A minibinder against a Sulfurimonas site-specific integrase

The starting design was a three-helix minibinder of 64 residues, modelled against a site-specific integrase from Sulfurimonas. Its first two helices lay against a helical patch of the target, while its first and third met the target's N-terminal segment.

Target sequence: MKIQRIKKSITEKEYKKLMAYARGDEDIKEFNQKRFFKIFSLLYYSGLRVNEITQIKYSHVDDIIQNGETVVISHKTKMERVLYFSESAIKEIKKYFTYAENELDNFCITSWGNPKKTFHEISLIQLVNKYMKQILGTGFTSHSFRQGLITEMGSRSVNPRIIQSFIGHKNINTTLGYIRPTEDDIKNSLVR

Starting design: MKTKEEAKYDFSLLMAYLEGMKEKFGKEFTLEPLEEILEYFSKEYEDKELFNEGANYIKEYFNN

The two are predicted to dock like this:
């Protein structure tokens, strides 16, 4: 088996460049600009795959803002997974997400005109890859976000059991068994 | 159960983790964490041939 070589990784520098580009683009339509901020802030801070981003509702974002965490359910496995967010991530996410209480069941990432219908998965991957190539250059894809996060986890010597859970998209508590890092260690390991 | 494509992606992320460690530790980087990580991952694969292919690729990649 040849393992596909990982493209370039996203660090804070690349994230800031993406956001600054969209902020400074005077030709971008407001809807597209707001959607850009939602997509890339979630990809950068959550460690989610793009297909998981399409499933995020404002109720998840509300959980993140109120509690610093949210529960996602894998569409494929139906297993629950907890996502953790640092205070700085919460502050950044708050900038880009505005919603009323009656919108909590709406998807965050939509095409024009239908908040009840999420963006198509393949189309979102293509859109993300197009923006990243345009702004950052060749070698960056939607995969670069999770790759950047886990490379940083490596440089911080994050516990291998946490890495297993992150890579496998599993509930961290069911993976750890008898030997547990502290809850603070788990949270600090999974956030940017 | 994981497909071959999902397994390739998982192993590519494991390589990125180890590259992060190598960047931090430089000449002091060792493969000791790799053996522990591979033990944990082996439990997620029913297809042991697929797992062994990925594990061997990673071991060869980082072997100095």
């Amino acid at each position: 088996m040849k393992i596909q070589r990982i493209k370039k990784s996203i660090t804070e520098k690349e994230y800031k460049k993406l956001m600054a580009y969209a902020r400074g683009d005077e030709d971008i339509k407001e809807f597209n600009q707001k959607r850009f901020f939602k997509i890339f802030s979630l990809l950068y801070y959550s460690g989610l795959r793009v297909n998981e981003i399409t499933q995020i509702k404002y109720s998840h974002v509300d959980d993140i803002i109120q509690n610093g965490e949210t529960v996602v359910i894998s569409h494929k496995t139906k297993m629950e997974r907890v996502l953790y967010f640092s205070e700085s991530a919460i502050k950044e996410i708050k900038k880009y997400f505005t919603y009323a209480e009656n919108e909590l069941d709406n998807f965050c990432i939509t095409s024009w005109g239908n908040p009840k219908k999420t963006f198509h998965e393949i189309s979102l991957i293509q859109l993300v890859n197009k923006y990243m190539k345009q702004i950052l250059g060749t070698g960056f894809t939607s995969h670069s976000f999770r790759q950047g996060l886990i490379t940083e986890m490596g440089s911080r010597s994050v516990n291998p059991r946490i890495i297993q859970s992150f890579i496998g998209h599993k509930n961290i508590n069911t993976t750890l068994g008898y030997i547990r890092p502290t809850e603070d260690d788990i949270k600090n390991s999974l956030v940017r | 159960m994981k497909t071959k494509e999902e397994a390739k992606y998982d192993f590519s992320l494991l390589m990125a983790y180890l590259e992060g460690m190598k960047e931090k530790f430089g000449k002091e980087f060792t493969l000791e964490p790799l053996e522990e990580i591979l033990e944990y991952f082996s439990k997620e694969y029913e297809d042991k041939e697929l797992f062994n292919e990925g594990a061997n690729y990673i071991k060869e990649y980082f072997n100095n």

On binder helix 1, Leu13 and Tyr17 sat around target Ile150, and Ala16 made a backbone hydrogen bond to target Thr151. Helix 2 ran along target Pro160, Gln164 and Ile167. All structures and outcomes here were computed, and no binding was measured. A script chose the substitutions, applying each set to the best design so far, called the working design.

The first design carried Met15Phe and Tyr17Val, and its complex was predicted to be less stable. Binder Met15 had rested on target Ile3, while Tyr17 had covered target Ile150, Met153, Gly154 and Ile163 and hydrogen-bonded to the backbone of target Val158. Valine lacks that reach and the hydroxyl, but the variant could not be placed reliably and neither substitution was isolated.

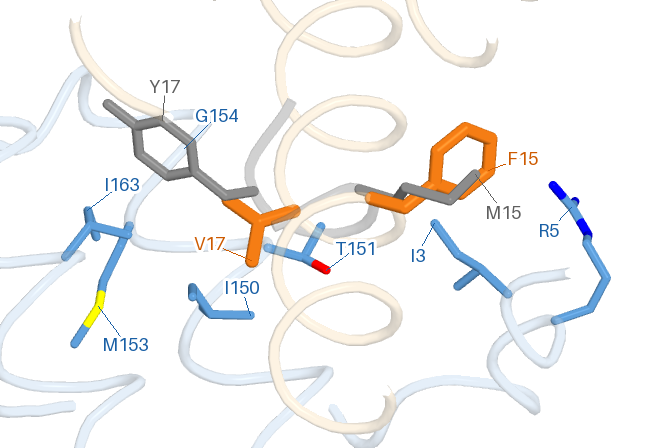
Tyr17Val and Met15Phe laid onto the earlier pose near target Ile3, Ile150 and Met153, with old side chains gray, new ones orange and target residues blue. Each close-up shows one of several predicted models, with close polar atoms joined by dashes; the text goes by what most predictions agree on, which may be fewer bonds.

Ala16Val appeared to compromise predicted binding severely. Binder Ala16 had lain close enough to target Thr151 for a backbone hydrogen bond, and with valine no dependable pose emerged. A branched side chain was probably too bulky there, and valine also suits a helix less well.

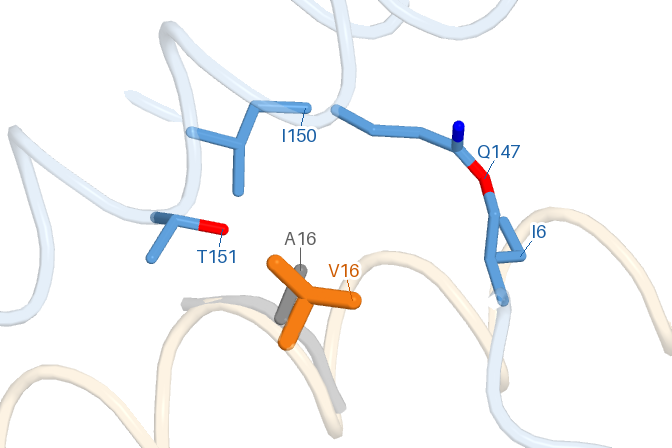
Ala16Val beside target Gln147, Ile150 and Thr151.

Glu6Pro with Leu50Arg was predicted to weaken binding greatly. Binder Glu6 had formed a salt bridge with target Lys76, and Leu50, on binder helix 3, had touched target Met1. The new arrangement was uncertain. Proline may have disturbed helix 1, or arginine may have suited the nonpolar contact poorly.

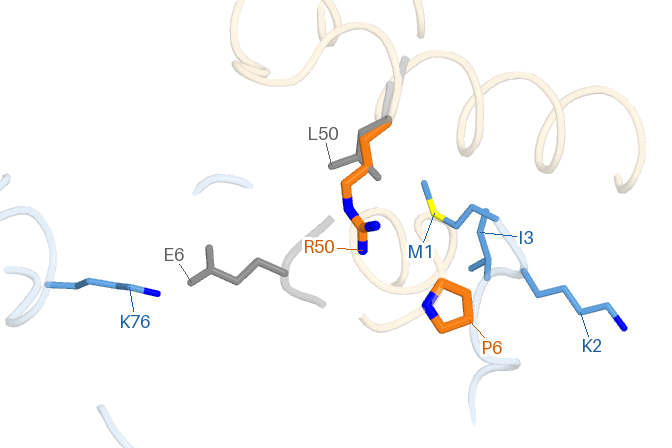
Leu50Arg and Glu6Pro laid onto the earlier pose near target Met1 and Lys76.

For Glu6Gln, Leu13Ser, Glu19Pro and Phe41Gln together, computed binding was far weaker than for the working design. The original residues had supplied salt bridges to target Lys76 and Arg5 and nonpolar packing around target Ile150 and Ile167. No trustworthy pose remained, plausibly because the set removed charge and hydrophobic surface while putting proline inside a helix.

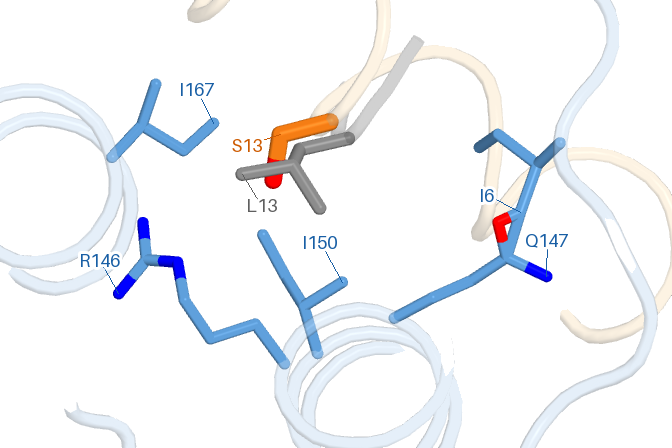
Leu13Ser laid onto the earlier pose among target Arg146, Gln147, Ile150 and Ile167.

Tyr17Phe alone was modelled as an affinity-reducing change. Phenylalanine kept the ring but lacked the hydroxyl that had reached the backbone of target Val158. That suggested the hydrogen bond mattered, although the variant's placement was too uncertain to show where the ring went.

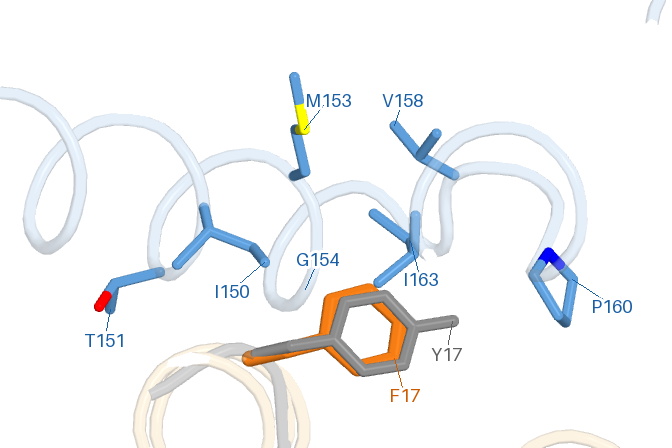
Tyr17Phe with target Met153, Gly154, Val158 and Ile163.

With Lys2Ile, the complex was expected to be far more stable, and this became the working design. In the binder's N-terminal loop, lysine had only grazed target Ile167 and Gly168, whereas isoleucine settled against target His169. Binder Asp10 also gained a hydrogen bond to that histidine, though binder Tyr40 lost one to target Gln164. A nonpolar side chain may have helped seat this target loop.

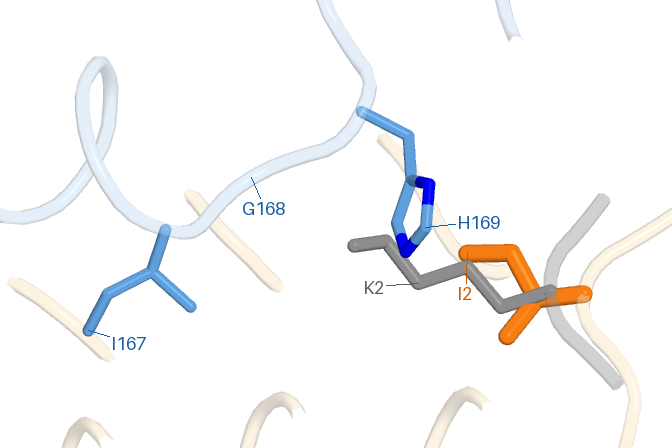
Lys2Ile beside target Ile167, Gly168 and His169.

Pro33Arg appeared to boost predicted binding and was carried forward. Neither residue held a steady target contact, but elsewhere binder Phe11 gained packing with target Met1, and binder Phe25 with target Ser155. The benefit was perhaps indirect, from relieving helix 2 of a proline.

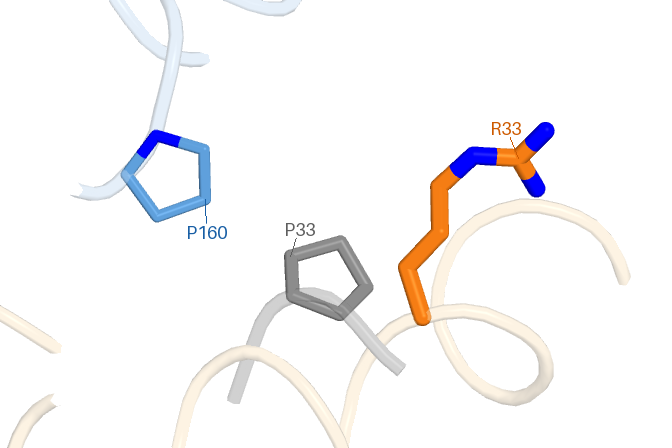
Pro33Arg near target Pro160.

Leu13Glu with Phe25His was predicted to strengthen binding, and both were kept. Binder Glu13 still lay against target Arg146, Ile150 and Ile167 and added a salt bridge to the arginine. Where binder Phe25 had simply leaned on the target, histidine hydrogen-bonded to target Ser157 and the backbone of Ser155. Either new polar pairing could have accounted for the gain.

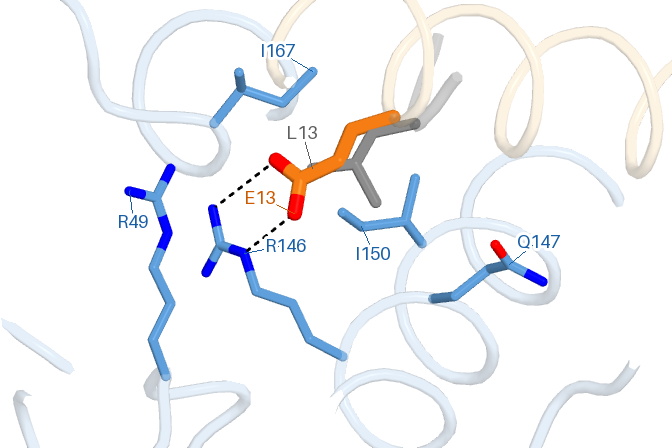
Leu13Glu among target Arg49, Arg146, Ile150 and Ile167.

For Gly20Ala, computed binding was weaker than for the working design. Glycine in binder helix 1 had scarcely met the target, while the added methyl pressed on target Thr151 and Gly154. Despite some new contacts elsewhere, binder Ala16 lost its backbone hydrogen bond and binder Glu13 lost packing with target Arg146 and Ile150. The methyl seemed to nudge the helix out of its seat.

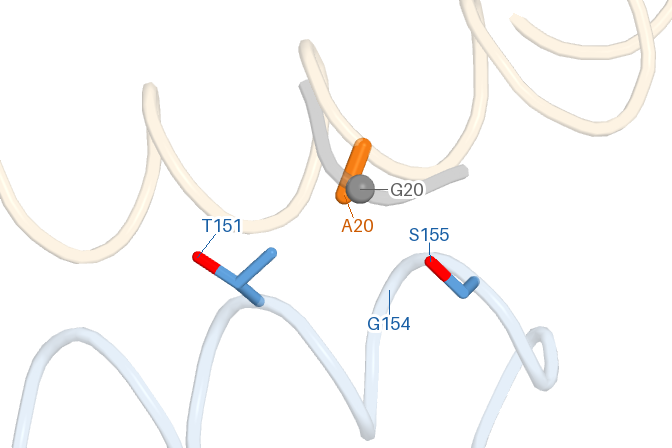
Gly20Ala facing target Thr151, Gly154 and Ser155.

Glu19Arg with Lys24Gly was modelled as a strongly affinity-reducing change. Binder Glu19 had no steady partner in this working design, and arginine reached target Ile6. Glycine gave up most of binder Lys24's contact with target Ser155. Positive charge near target Arg5 or a loosened helix could have been responsible, but the mixed contact changes did not settle it.

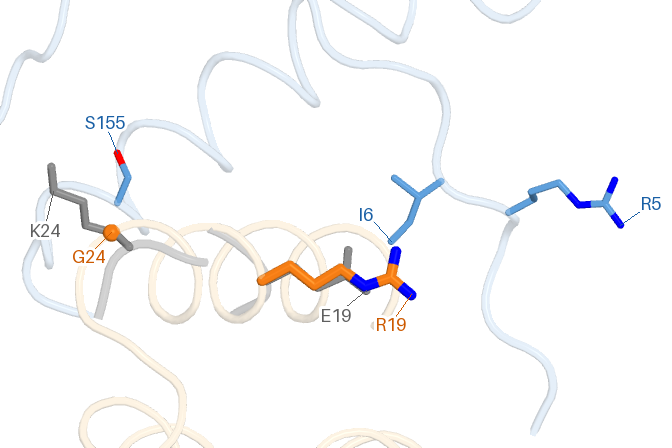
Glu19Arg and Lys24Gly with target Arg5, Ile6 and Ser155.

With Ile2Val, Phe11Ala, Ala16Val and Gly20Trp, the complex was expected to be far less stable. The set trimmed side chains that had touched target His169, Met1 and Ile3, and enlarged two facing target Thr151. The binder could not be positioned with confidence. Crowding was a likely contributor, since Ala16Val and the much smaller Gly20Ala had each fared poorly alone.

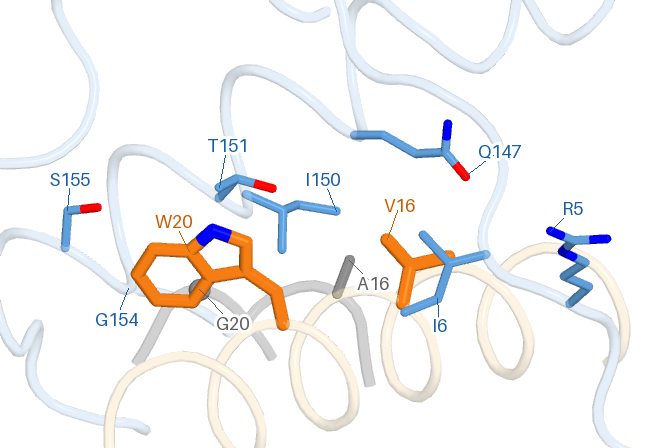
Ala16Val and Gly20Trp opposite target Gln147, Thr151, Gly154 and Ser155.

Tyr9Glu, Leu14Ile, Met21Val and Ile37Leu together appeared to boost predicted binding, and all four entered the working design. Binder Glu9 replaced tyrosine's packing against target Arg49 with a salt bridge, and binder Leu37 reached target Ile163 as well as Pro160. Binder position 14 stayed marginal, and Val21 kept target Gly154 but no longer met target Ser157. The charge pair and wider packing were plausible causes, though neither was tested alone.

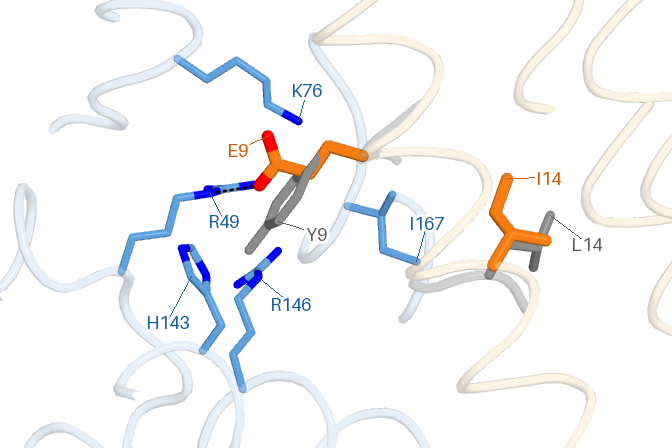
Tyr9Glu and Leu14Ile near target Arg49, Arg146 and Ile167.

Gly20Ala, applied to this updated working design, was predicted to weaken binding greatly. Binder Gly20 had by now formed a backbone hydrogen bond to target Ser155. Alanine exchanged it for contact with target Thr151 and Gly154, and binder Ala16 again lost its hydrogen bond, suggesting too little room for even a methyl.

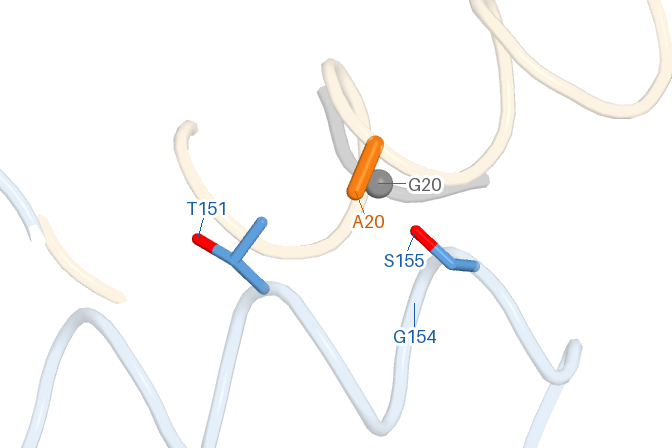
Gly20Ala beside target Thr151, Gly154 and Ser155.

For Ser12Lys, computed binding was about unchanged, and the substitution was not kept. Serine on binder helix 1 had brushed target Ile3, Gln4 and Arg5, whereas lysine lay against Ile3. Binder Ala16 gained contact with target Ile150 while binder Glu44 lost target Lys170, so small effects may have cancelled.

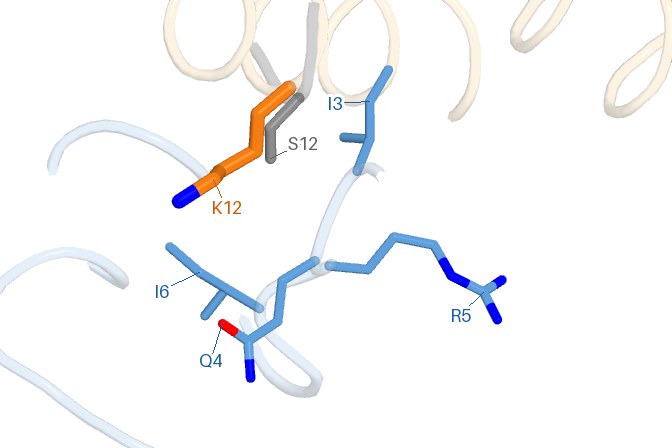
Ser12Lys alongside target Ile3, Gln4, Arg5 and Ile6.

Glu13Leu with Glu44Gly was modelled as an affinity-reducing change. Restoring leucine kept packing against target Arg146 but removed the salt bridge. On binder helix 2, glycine gave up Glu44's hydrogen bonds to target Gln164 and the backbone of His169. Either loss of polar contact could have explained the result.

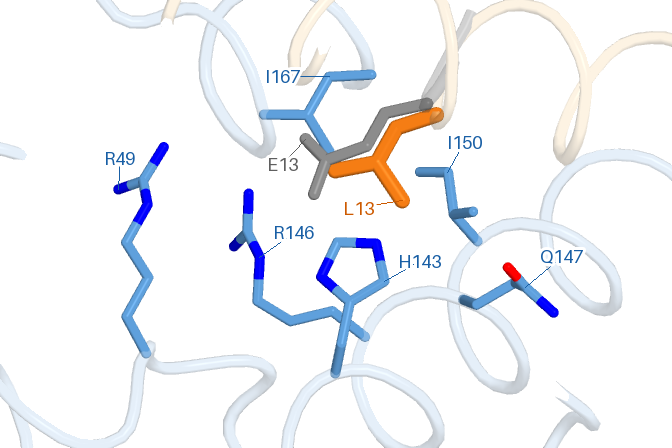
Glu13Leu among target Arg146, Gln147, Ile150 and Ile167.

With Glu9Asp and Gly20Ala, the complex was expected to be far less stable. Aspartate, a carbon shorter than glutamate, did not sustain the salt bridge to target Arg49, and binder Ala16's hydrogen bond to target Thr151 disappeared again. Gly20Ala alone had already caused a large predicted loss, so the cost of Glu9Asp was unclear.

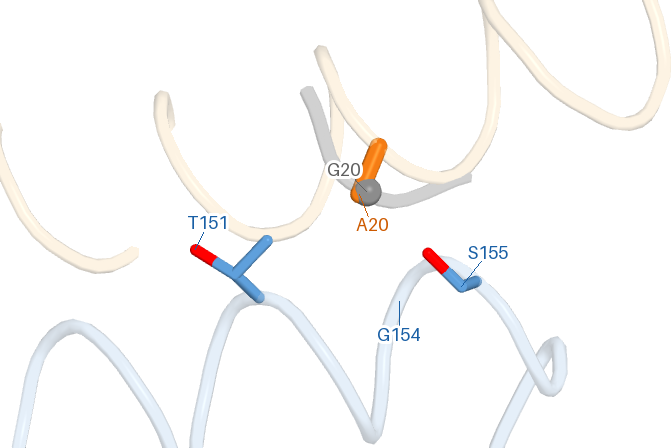
Gly20Ala with target Thr151, Gly154 and Ser155.

Ser12Gln, Tyr17Thr, Gly20His and Val21Gln together appeared to compromise predicted binding severely. Binder positions 17, 20 and 21 had fitted around target Gly154 and Ser155, and the variant had no reliable placement. Removing the tyrosine and filling the glycine's space were both likely liabilities, though their shares could not be separated.

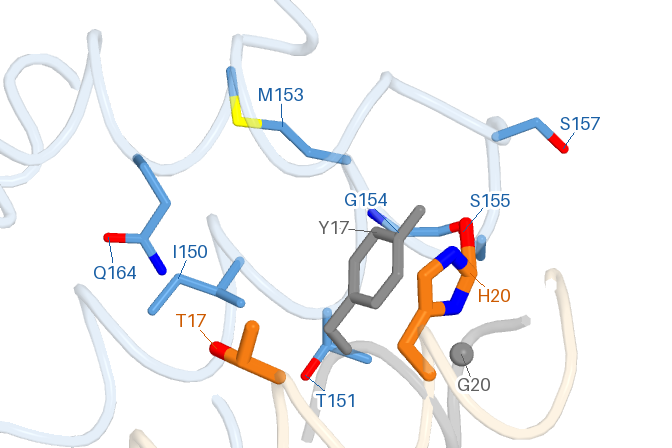
Tyr17Thr and Gly20His near target Thr151, Met153, Gly154 and Ser155.

Lys43Tyr with Tyr57Val was predicted to leave binding about the same, so the working design stood. On binder helix 2, Lys43 had skimmed target Lys170, and tyrosine met target Tyr178 instead, while binder Glu44 lost its contact with target Lys170. On helix 3, valine preserved the contact with target Ile3, which suggested that a ring was not required for it.

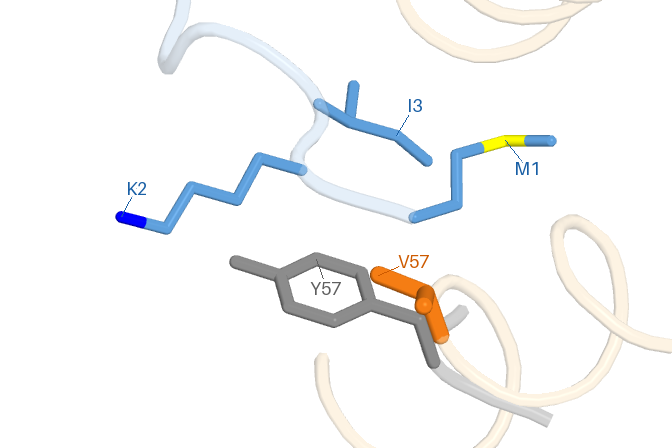
Tyr57Val beside target Met1, Lys2 and Ile3.

The best design overall carried Lys2Ile, Tyr9Glu, Leu13Glu, Leu14Ile, Met21Val, Phe25His, Pro33Arg and Ile37Leu. It was predicted to bind far better than the starting design, with a confidently modelled interface.

Final design: MITKEEAKEDFSEIMAYLEGVKEKHGKEFTLERLEELLEYFSKEYEDKELFNEGANYIKEYFNN

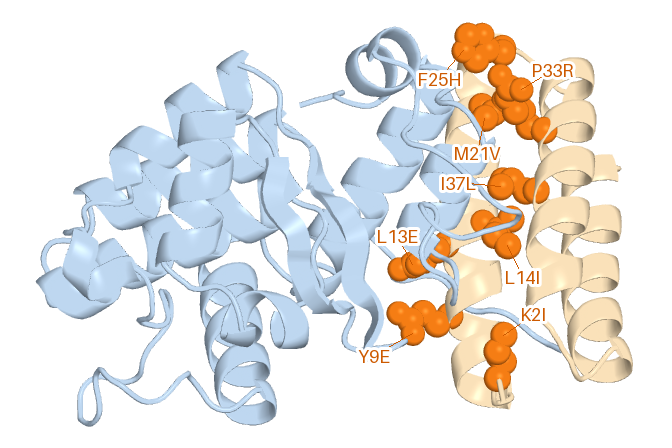
The whole final complex, with the target pale blue, the binder pale orange and side chains that differ from the start as orange spheres.

The predictions favored a binder whose first helix lay close against target Thr151, Gly154 and Ser155. That meant alanine at binder position 16, glycine at 20, and tyrosine at 17, with a ring for packing and a hydroxyl for the backbone of target Val158. Isoleucine at binder position 2, against target His169, gave the clearest gain from a single substitution, and arginine was preferred to proline at 33.

Around that core, the favored designs set binder Glu9 and Glu13 against target Arg49 and Arg146, used binder His25 and Glu44 for hydrogen bonds, and placed binder Leu37 on target Pro160 and Ile163. They also kept nonpolar side chains against target Met1, Ile3 and Ile167. Support for these features came from combined substitutions and was less specific. The predictions argued most directly against adding bulk at binder positions 16 and 20 or removing the Tyr17 hydroxyl, and more tentatively against introducing proline or glycine into the contacting helices.